Biochemist: What is the target, and where does the binder sit?

Structural biologist: It is an insect mitochondrial glutaredoxin-2, a small redox protein. The binder, a nanobody, covers a patch of strands and loops flanked by helices. All structures and binding changes here are computed from modelled interfaces, not measured.

Biochemist: The target sequence is MSSKKLDLVKKLIESDFVVIFSKTFCPHCNVTKNIFEDIDQNFTAIELDRRKDCEEIQKVLKRITGARTVPRVFVNGVFIGGASDVKELYENGDLLKYLNNYNRT

The starting nanobody is QVQLQESGGGLVQAGGSLRLSCAASGTILDLFYAGWYRQAPGKERELVAGISLVDRTNYADSVKSRFTISRDNAKNTVYLQMNSLKPEDTAVYYCAAGYTPNPSRAYWGQGTQVTVSS

In silico complex, binder last:
């Protein structure tokens, strides 16, 4: 795995406050996007199935998150989990806590 | 086996400075969220500072502007620079690392005592 692909993934993580590594056909990805839409939080989705380097990015995501599955969700450069993790945070009220802690000036 | 080893704690007078170090073995810290927590006697363990894999930092309000978290990837080490120390900073300081900031899924060091005398 080249260090250039790790650097690319880090730049993608930094490209917005909320970044979701996603695939366009993935139901779990859509549920996760709906959660952020429900709380009026803008996000950038990186649709891996639309990229030539999909497999290389998923290998990097496995290294930095522990799994290659989608979604992989980052808030202000901090990995917060996949679909079930975001759903749990949303349902117990902690998702807004993450957003507020990392959106502070 | 991932192991985290803190060092740099000790006794210091109020207004003084200390730098804590957390060296890792068995993993590469630059792929993780890493943080410093502290626990004073009779109190719950609290987050002091965190740093993401993209070097974004966050701080507890009580230490903001006085403490700085940083990372040296060549040494596989995370630091906490503590300036303008106060008696209320007295605690055991713990290093933690994991893919997320979730403390229940983190690797933990054994802790280092920081004591700030007036």
């Amino acid at each position: 795995m080249s260090s250039k692909k790790l650097d690319l993934v880090k730049k993608l993580i930094e490209s917005d406050f909320v970044v979701i590594f996603s695939k366009t056909f993935c139901p779990h990805c859509n549920v996760t996007k709906n959660i952020f839409e429900d709380i009026d939080q803008n996000f950038t989705a990186i649709e891996l199935d639309r990229r030539k380097d999909c497999e290389e990015i998923q290998k990097v995501l496995k290294r930095i998150t522990g799994a290659r599955t989608v979604p992989r969700v980052f808030v202000n450069g901090v990995f917060i989990g996949g679909a079930s993790d975001v759903k749990e945070l949303y349902e117990n009220g902690d998702l807004l806590k993450y957003l507020n802690n990392y959106n502070r000036t | 086996q991932v192991q985290l080893q803190e060092s740099g704690g000790g006794l210091v007078q109020a207004g003084g400075s200390l730098r804590l170090s957390c060296a890792a073995s068995g993993t590469i810290l630059d792929l993780f969220y890493a943080g410093w927590y502290r626990q004073a006697p009779g109190k719950e363990r609290e987050l002091v500072a965190g740093i993401s894999l993209v070097d974004r930092t966050n701080y507890a309000d009580s230490v903001k502007s006085r403490f700085t978290i940083s990372r040296d990837n060549a040494k596989n080490t995370v630091y906490l620079q503590m300036n303008s120390l106060k008696p209320e900073d007295t605690a055991v300081y713990y290093c933690a690392a994991g893919y997320t900031p979730n403390p229940s899924r983190a690797y933990w060091g054994q802790g280092t005592q920081v004591t700030v005398s007036s």

Numbering runs sequentially along each chain, without an antibody scheme. Each candidate is compared with the template, the best design so far. What do Ser52Leu in CDR2 and Tyr99Trp in CDR3 do?

Structural biologist: Predicted binding is much weaker. In the template, Ser52 hydrogen-bonds to the backbone of the target's Gly77 and touches Val78, while Tyr99 lies against target Ile64, Thr65, Gly66 and Phe79. Leucine lacks a hydroxyl and both replacements are bulkier, but no reliable pose emerges to show which matters.

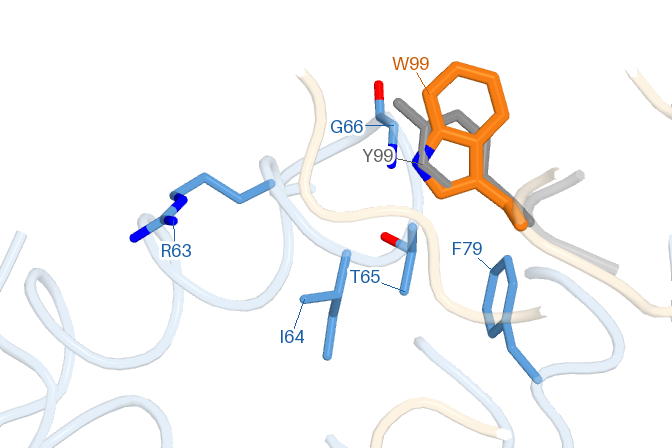
Tyr99Trp near Ile64, Thr65, Gly66 and Phe79, with the old side chain gray, the new one orange and target residues blue. These views use one predicted model apiece and draw its polar contacts as dashes; the discussion ignores those that don't recur across predictions.

Biochemist: And Ser52Trp and Leu53Phe, with Arg105Asn in CDR3?

Structural biologist: This candidate comes out far behind in the prediction and cannot be placed confidently. The rings may crowd the space beside target Val78 and Ile64, where Ser52 and Leu53 sit. Asparagine also lacks the charge for Arg105's salt bridge with target Asp85.

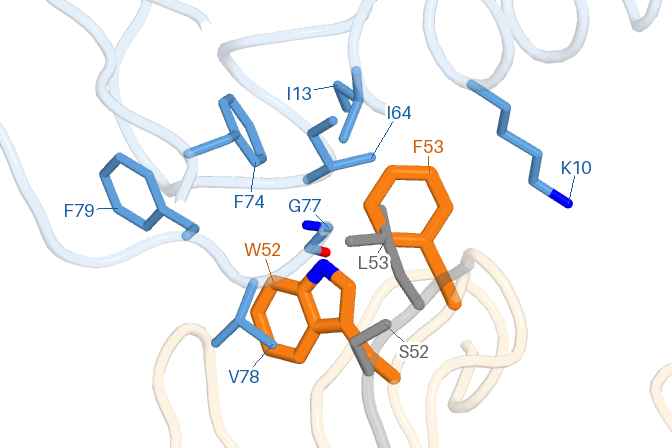
Leu53Phe and Ser52Trp near Ile64, Gly77 and Val78.

Biochemist: What about Leu31Phe in CDR1 with Tyr99Leu?

Structural biologist: The modelled interface deteriorates sharply, leaving the pose uncertain. Leu31 normally rests on target Leu6 and Ile64. Both replacements are hydrophobic, so shape may be the trouble: a ring replaces a branched chain at 31, and the reverse happens at 99.

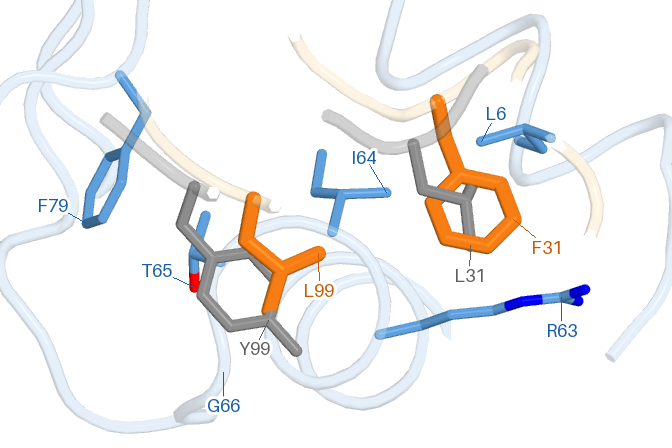
Tyr99Leu and Leu31Phe near Leu6, Ile64 and Phe79.

Biochemist: How does Arg56Thr in CDR2 fare?

Structural biologist: It is predicted to bind better and becomes the template. Arginine touches and hydrogen-bonds to the target's Asn76; threonine stays against that residue and bonds to its backbone. A short side chain plausibly gives up less freedom to make its hydrogen bond.

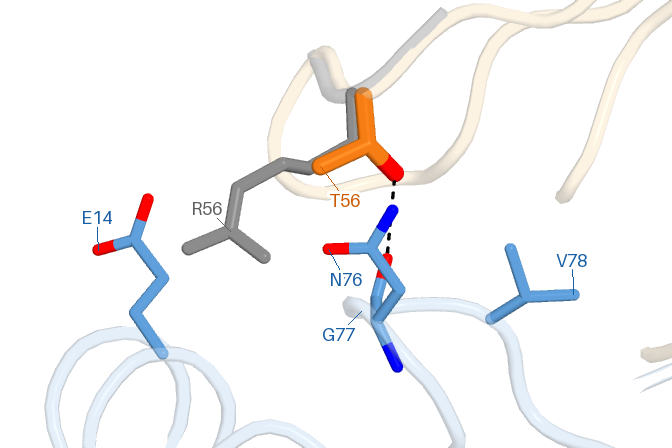
Arg56Thr beside Asn76, Gly77 and Val78.

Biochemist: Then Val54Gln in CDR2 with Tyr99Ile?

Structural biologist: Predicted binding is far weaker, with no dependable pose. The template's Val54 nestles among target Lys10, Ile13, Glu14 and Gly77, where a longer, polar glutamine may fit poorly. Isoleucine also removes the ring at 99, so either mutation could be responsible.

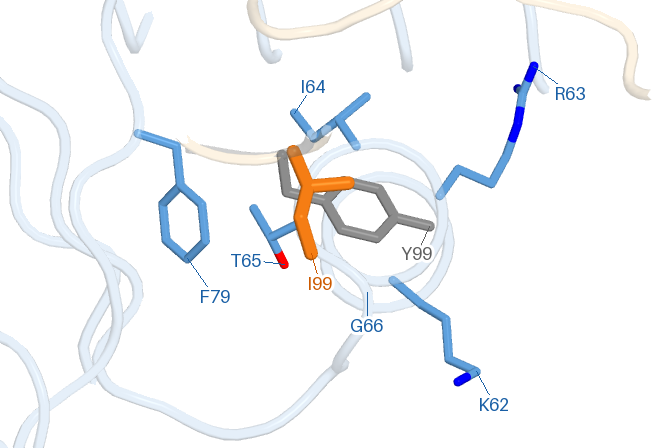
Tyr99Ile laid onto the earlier design's pose, near Ile64, Thr65 and Phe79.

Biochemist: What happens with Phe32Tyr in CDR1?

Structural biologist: It comes out behind in the prediction. Phe32 has no steady target contact, whereas tyrosine hydrogen-bonds to target Arg63 and touches Ile64. Binder Asp30 also gains a salt bridge to Arg63, and Leu53 and Thr56 reach target Lys10 and Val78. However, Leu31 loses Leu6 and Ile64, and that hydrophobic packing may be worth more than the gains.

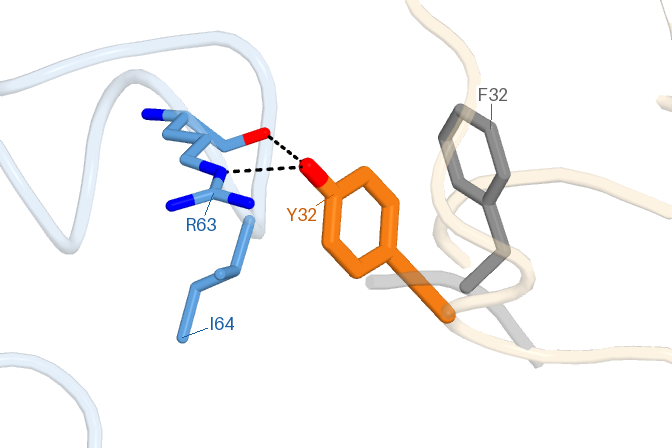
Phe32Tyr beside Arg63 and Ile64.

Biochemist: And Thr56Asp and Asn58Ser in CDR2, with Tyr99Ile?

Structural biologist: The candidate is predicted to bind much worse, and its placement is unresolved. It puts a charge where Thr56 meets the target's Asn76 backbone, shortens the residue touching target Tyr102, and again removes Tyr99's ring. Their effects cannot be separated.

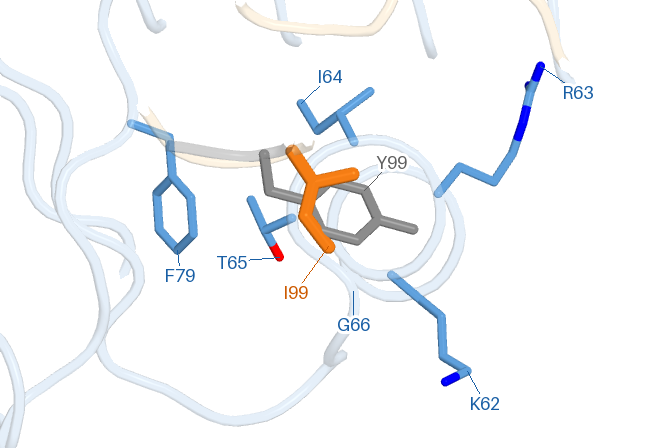
Tyr99Ile overlaid on the earlier design's pose, beside Thr65, Gly66 and Phe79.

Biochemist: What of Asp30Glu and Ala34Val in CDR1, with Ser104Asp in CDR3?

Structural biologist: The modelled interface improves, and all three enter the template. Asp30 only grazes target Lys10, while the longer glutamate forms a salt bridge with it. Binder Leu31 also picks up target Arg63. Positions 34 and 104 make no steady target contact before or after, so the bridge is an attractive explanation, though indirect effects remain possible.

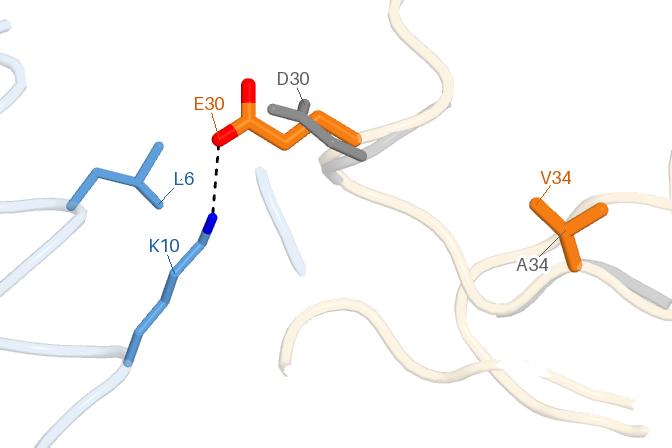
Asp30Glu and Ala34Val, with target Leu6 and Lys10.

Biochemist: How about Tyr33Phe in CDR1 with Leu53Thr?

Structural biologist: Predicted binding is considerably weaker. Phenylalanine keeps Tyr33's contact with target Val78, but threonine gives up Leu53's hold on Ile64 and merely brushes Lys10 and Gly77. Binder Leu31 also loses target Leu6. Lost hydrophobic packing seems likely to matter, although the missing tyrosine hydroxyl could contribute.

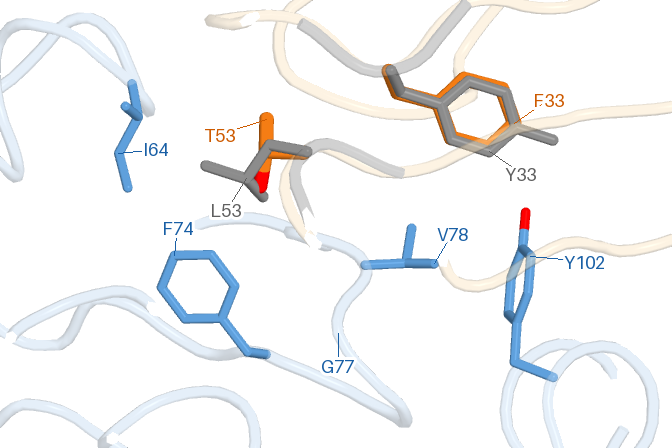
Leu53Thr and Tyr33Phe near Ile64, Gly77 and Val78.

Biochemist: And Leu53Ile with Tyr99Thr?

Structural biologist: That pair is predicted to bind worse. Isoleucine still meets target Ile64, as leucine does. Threonine at 99 retains Ile64 and Thr65 but loses Gly66 and Phe79, suggesting that it is too short to span the surface tyrosine covers.

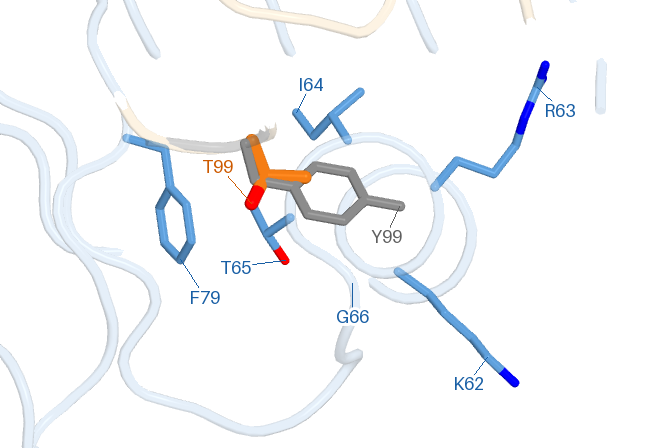
Tyr99Thr near Ile64, Thr65, Gly66 and Phe79.

Biochemist: What follows from Glu30Met and Thr56Gln, plus Thr100Ile in CDR3?

Structural biologist: The modelled interface deteriorates badly. Methionine gives up the salt bridge to target Lys10 for a glancing touch on Leu6. Glutamine stays against target Asn76 without the backbone hydrogen bond, and binder Val54 loses target Ile13. Isoleucine preserves Thr100's contacts with target Phe79 and Ile80, so the visible losses lie elsewhere.

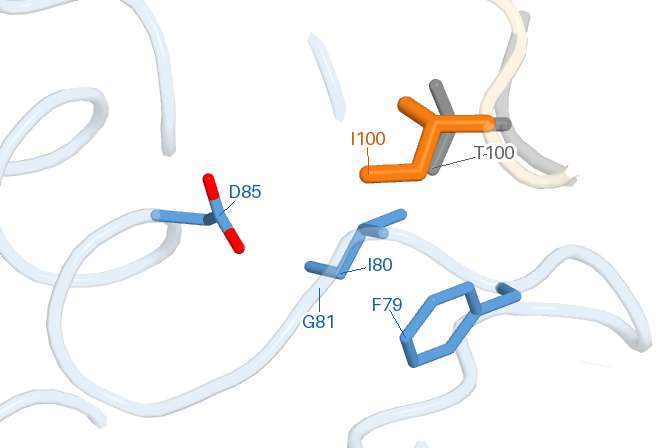
Thr100Ile beside Phe79, Ile80 and Gly81.

Biochemist: Next, Ser52Thr with Val54Asp?

Structural biologist: They come out far behind in the prediction, without a trustworthy pose. Aspartate would put a negative charge near the target's Glu14 and hydrophobic Ile13, plausibly a poor exchange for valine. Threonine's extra methyl might also crowd target Val78.

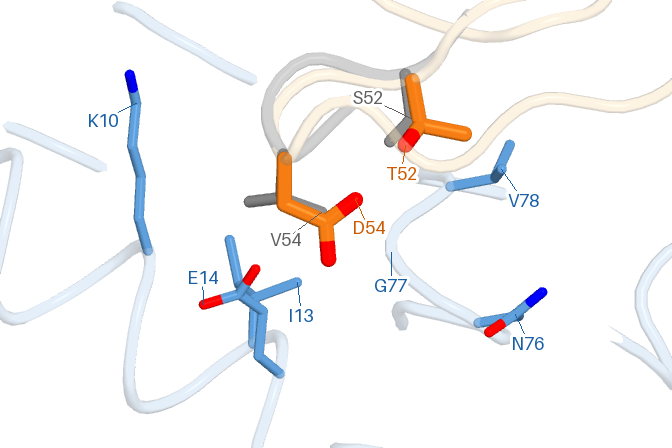
Val54Asp and Ser52Thr laid onto the earlier design's pose, near Ile13, Glu14 and Val78.

Biochemist: What does Tyr99Asn do alone?

Structural biologist: Predicted binding is much weaker. Asparagine keeps target Thr65 and Phe79 but loses Ile64 and Gly66. This isolates position 99 and suggests that tyrosine's broad ring supplies packing that a small amide cannot. Tryptophan appears only alongside another mutation, so whether a different ring could serve remains open.

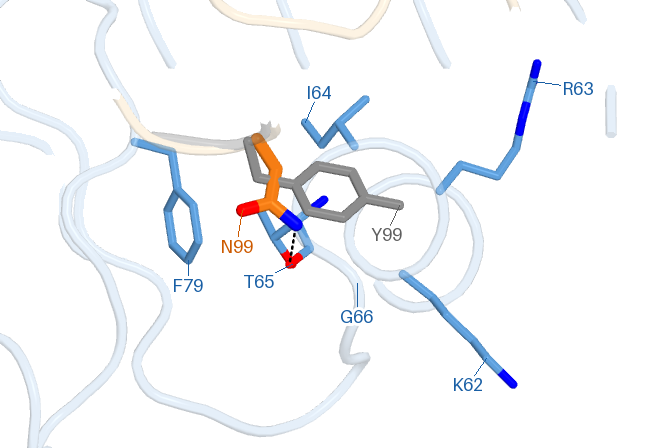
Tyr99Asn near Ile64, Thr65, Gly66 and Phe79.

Biochemist: And Pro101Lys in CDR3?

Structural biologist: It is predicted to bind far worse. Proline sits against target Val78 and Tyr98. Lysine leaves both for Tyr102, which binder Asn58 then no longer touches. Proline's compact ring probably suits this hydrophobic spot, and may also hold the loop in shape.

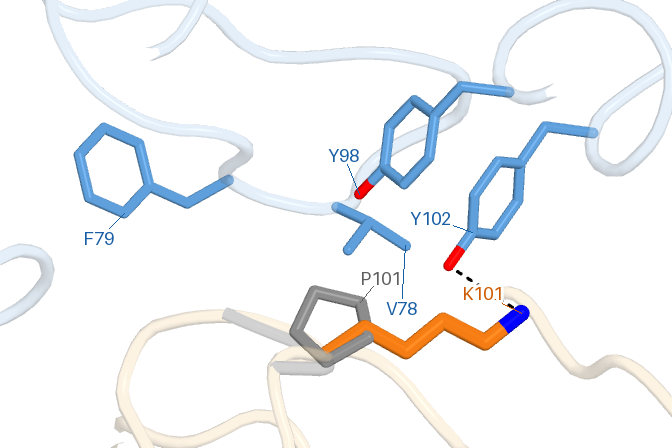
Pro101Lys near Val78, Tyr98 and Tyr102.

Biochemist: How do Tyr33Arg, Ser52Ala and Leu53Ala fare?

Structural biologist: The modelled interface deteriorates greatly, and no convincing pose remains. In the template, Tyr33 and Ser52 touch target Val78, and Leu53 touches Ile64. Adding a charge and trimming side chains presumably leaves those hydrophobic residues poorly covered.

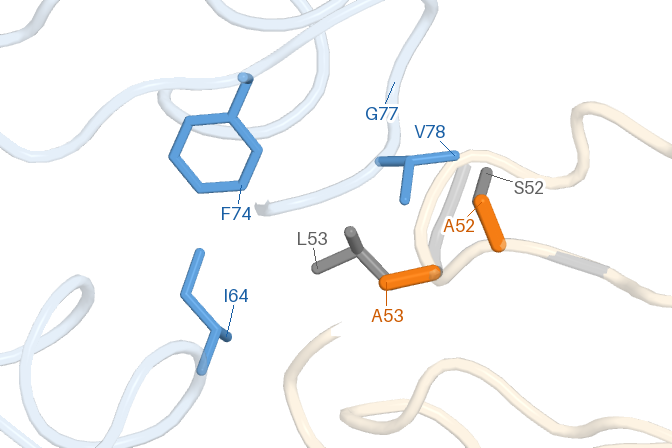
Leu53Ala and Ser52Ala laid onto the earlier design's pose, near Ile64 and Val78.

Biochemist: What about Val54Thr with Pro101Val?

Structural biologist: This candidate falls well behind in the prediction. Threonine keeps target Lys10, Ile13 and Glu14 but loses Gly77, and it swaps a methyl for a hydroxyl. Valine at 101 keeps target Tyr98 but, like lysine, loses Val78. Both changes may loosen the fit around the target's Gly77 and Val78.

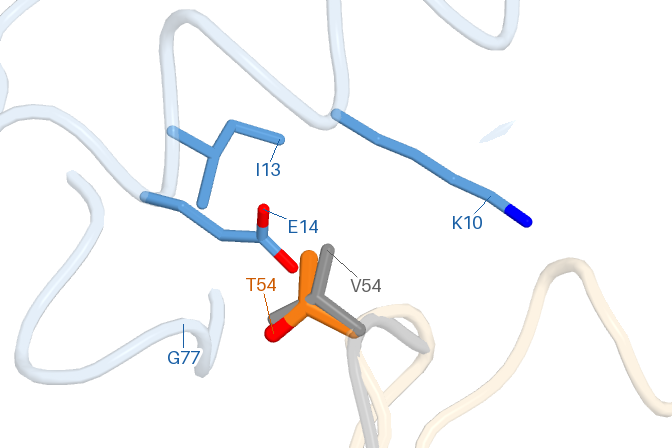
Val54Thr among Lys10, Ile13, Glu14 and Gly77.

Biochemist: And Ile28Asp with Glu30Trp, both in CDR1?

Structural biologist: Predicted binding is stronger, and both are carried forward. Ile28 scarcely reaches target Arg63, whereas aspartate forms a salt bridge with it. Tryptophan surrenders the Lys10 bridge but lies across target Leu6, Arg63 and Ile64, while binder Leu31 loses Leu6. The large ring may cover that patch as methionine does not, though neither mutation can be credited alone.

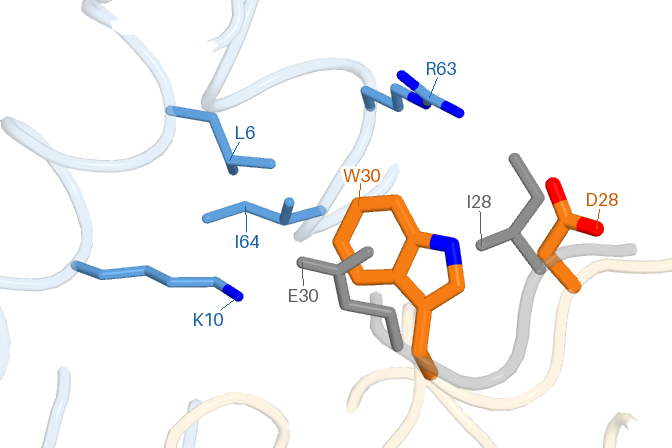
Glu30Trp and Ile28Asp near Leu6, Lys10, Arg63 and Ile64.

Biochemist: Which design is best overall?

Structural biologist: That last candidate, which has a confidently modelled interface and is predicted to bind far better than the start. Relative to the start, it carries Ile28Asp, Asp30Trp, Ala34Val, Arg56Thr and Ser104Asp.

Its sequence is QVQLQESGGGLVQAGGSLRLSCAASGTDLWLFYVGWYRQAPGKERELVAGISLVDTTNYADSVKSRFTISRDNAKNTVYLQMNSLKPEDTAVYYCAAGYTPNPDRAYWGQGTQVTVSS

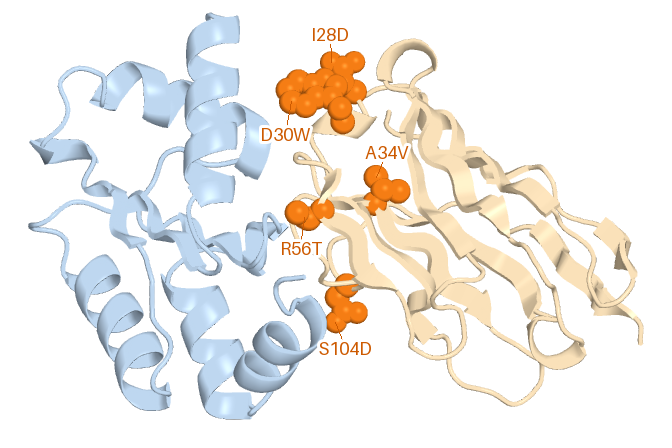
The whole final complex, with the target pale blue, the binder pale orange and side chains that differ from the start as orange spheres.

Biochemist: So what does this target want from a binder?

Structural biologist: The predictions favor close hydrophobic coverage of the target's Ile64, Val78 and Phe79. On the binder, that means Tyr99's ring spanning Ile64 to Phe79, compact Pro101 against Val78 and Tyr98, and Leu31 and Leu53 on Ile64. Tyr33 and small Ser52 meet Val78, Thr100 meets Phe79 and Ile80, and nonpolar Val54 fits beside Ile13. Single mutations support positions 99 and 101 directly, while most other preferences are inferred from combinations.

Around that core, they favor short, polar Thr56 at the target's Asn76 backbone, and acidic Asp28 facing Arg63 together with broad Trp30 over Leu6 and Ile64. They disfavor shrinking Tyr99, replacing Pro101, enlarging Ser52, making positions 53 or 54 polar, and gaining contacts at the edge while leaving the target's hydrophobic patch less covered.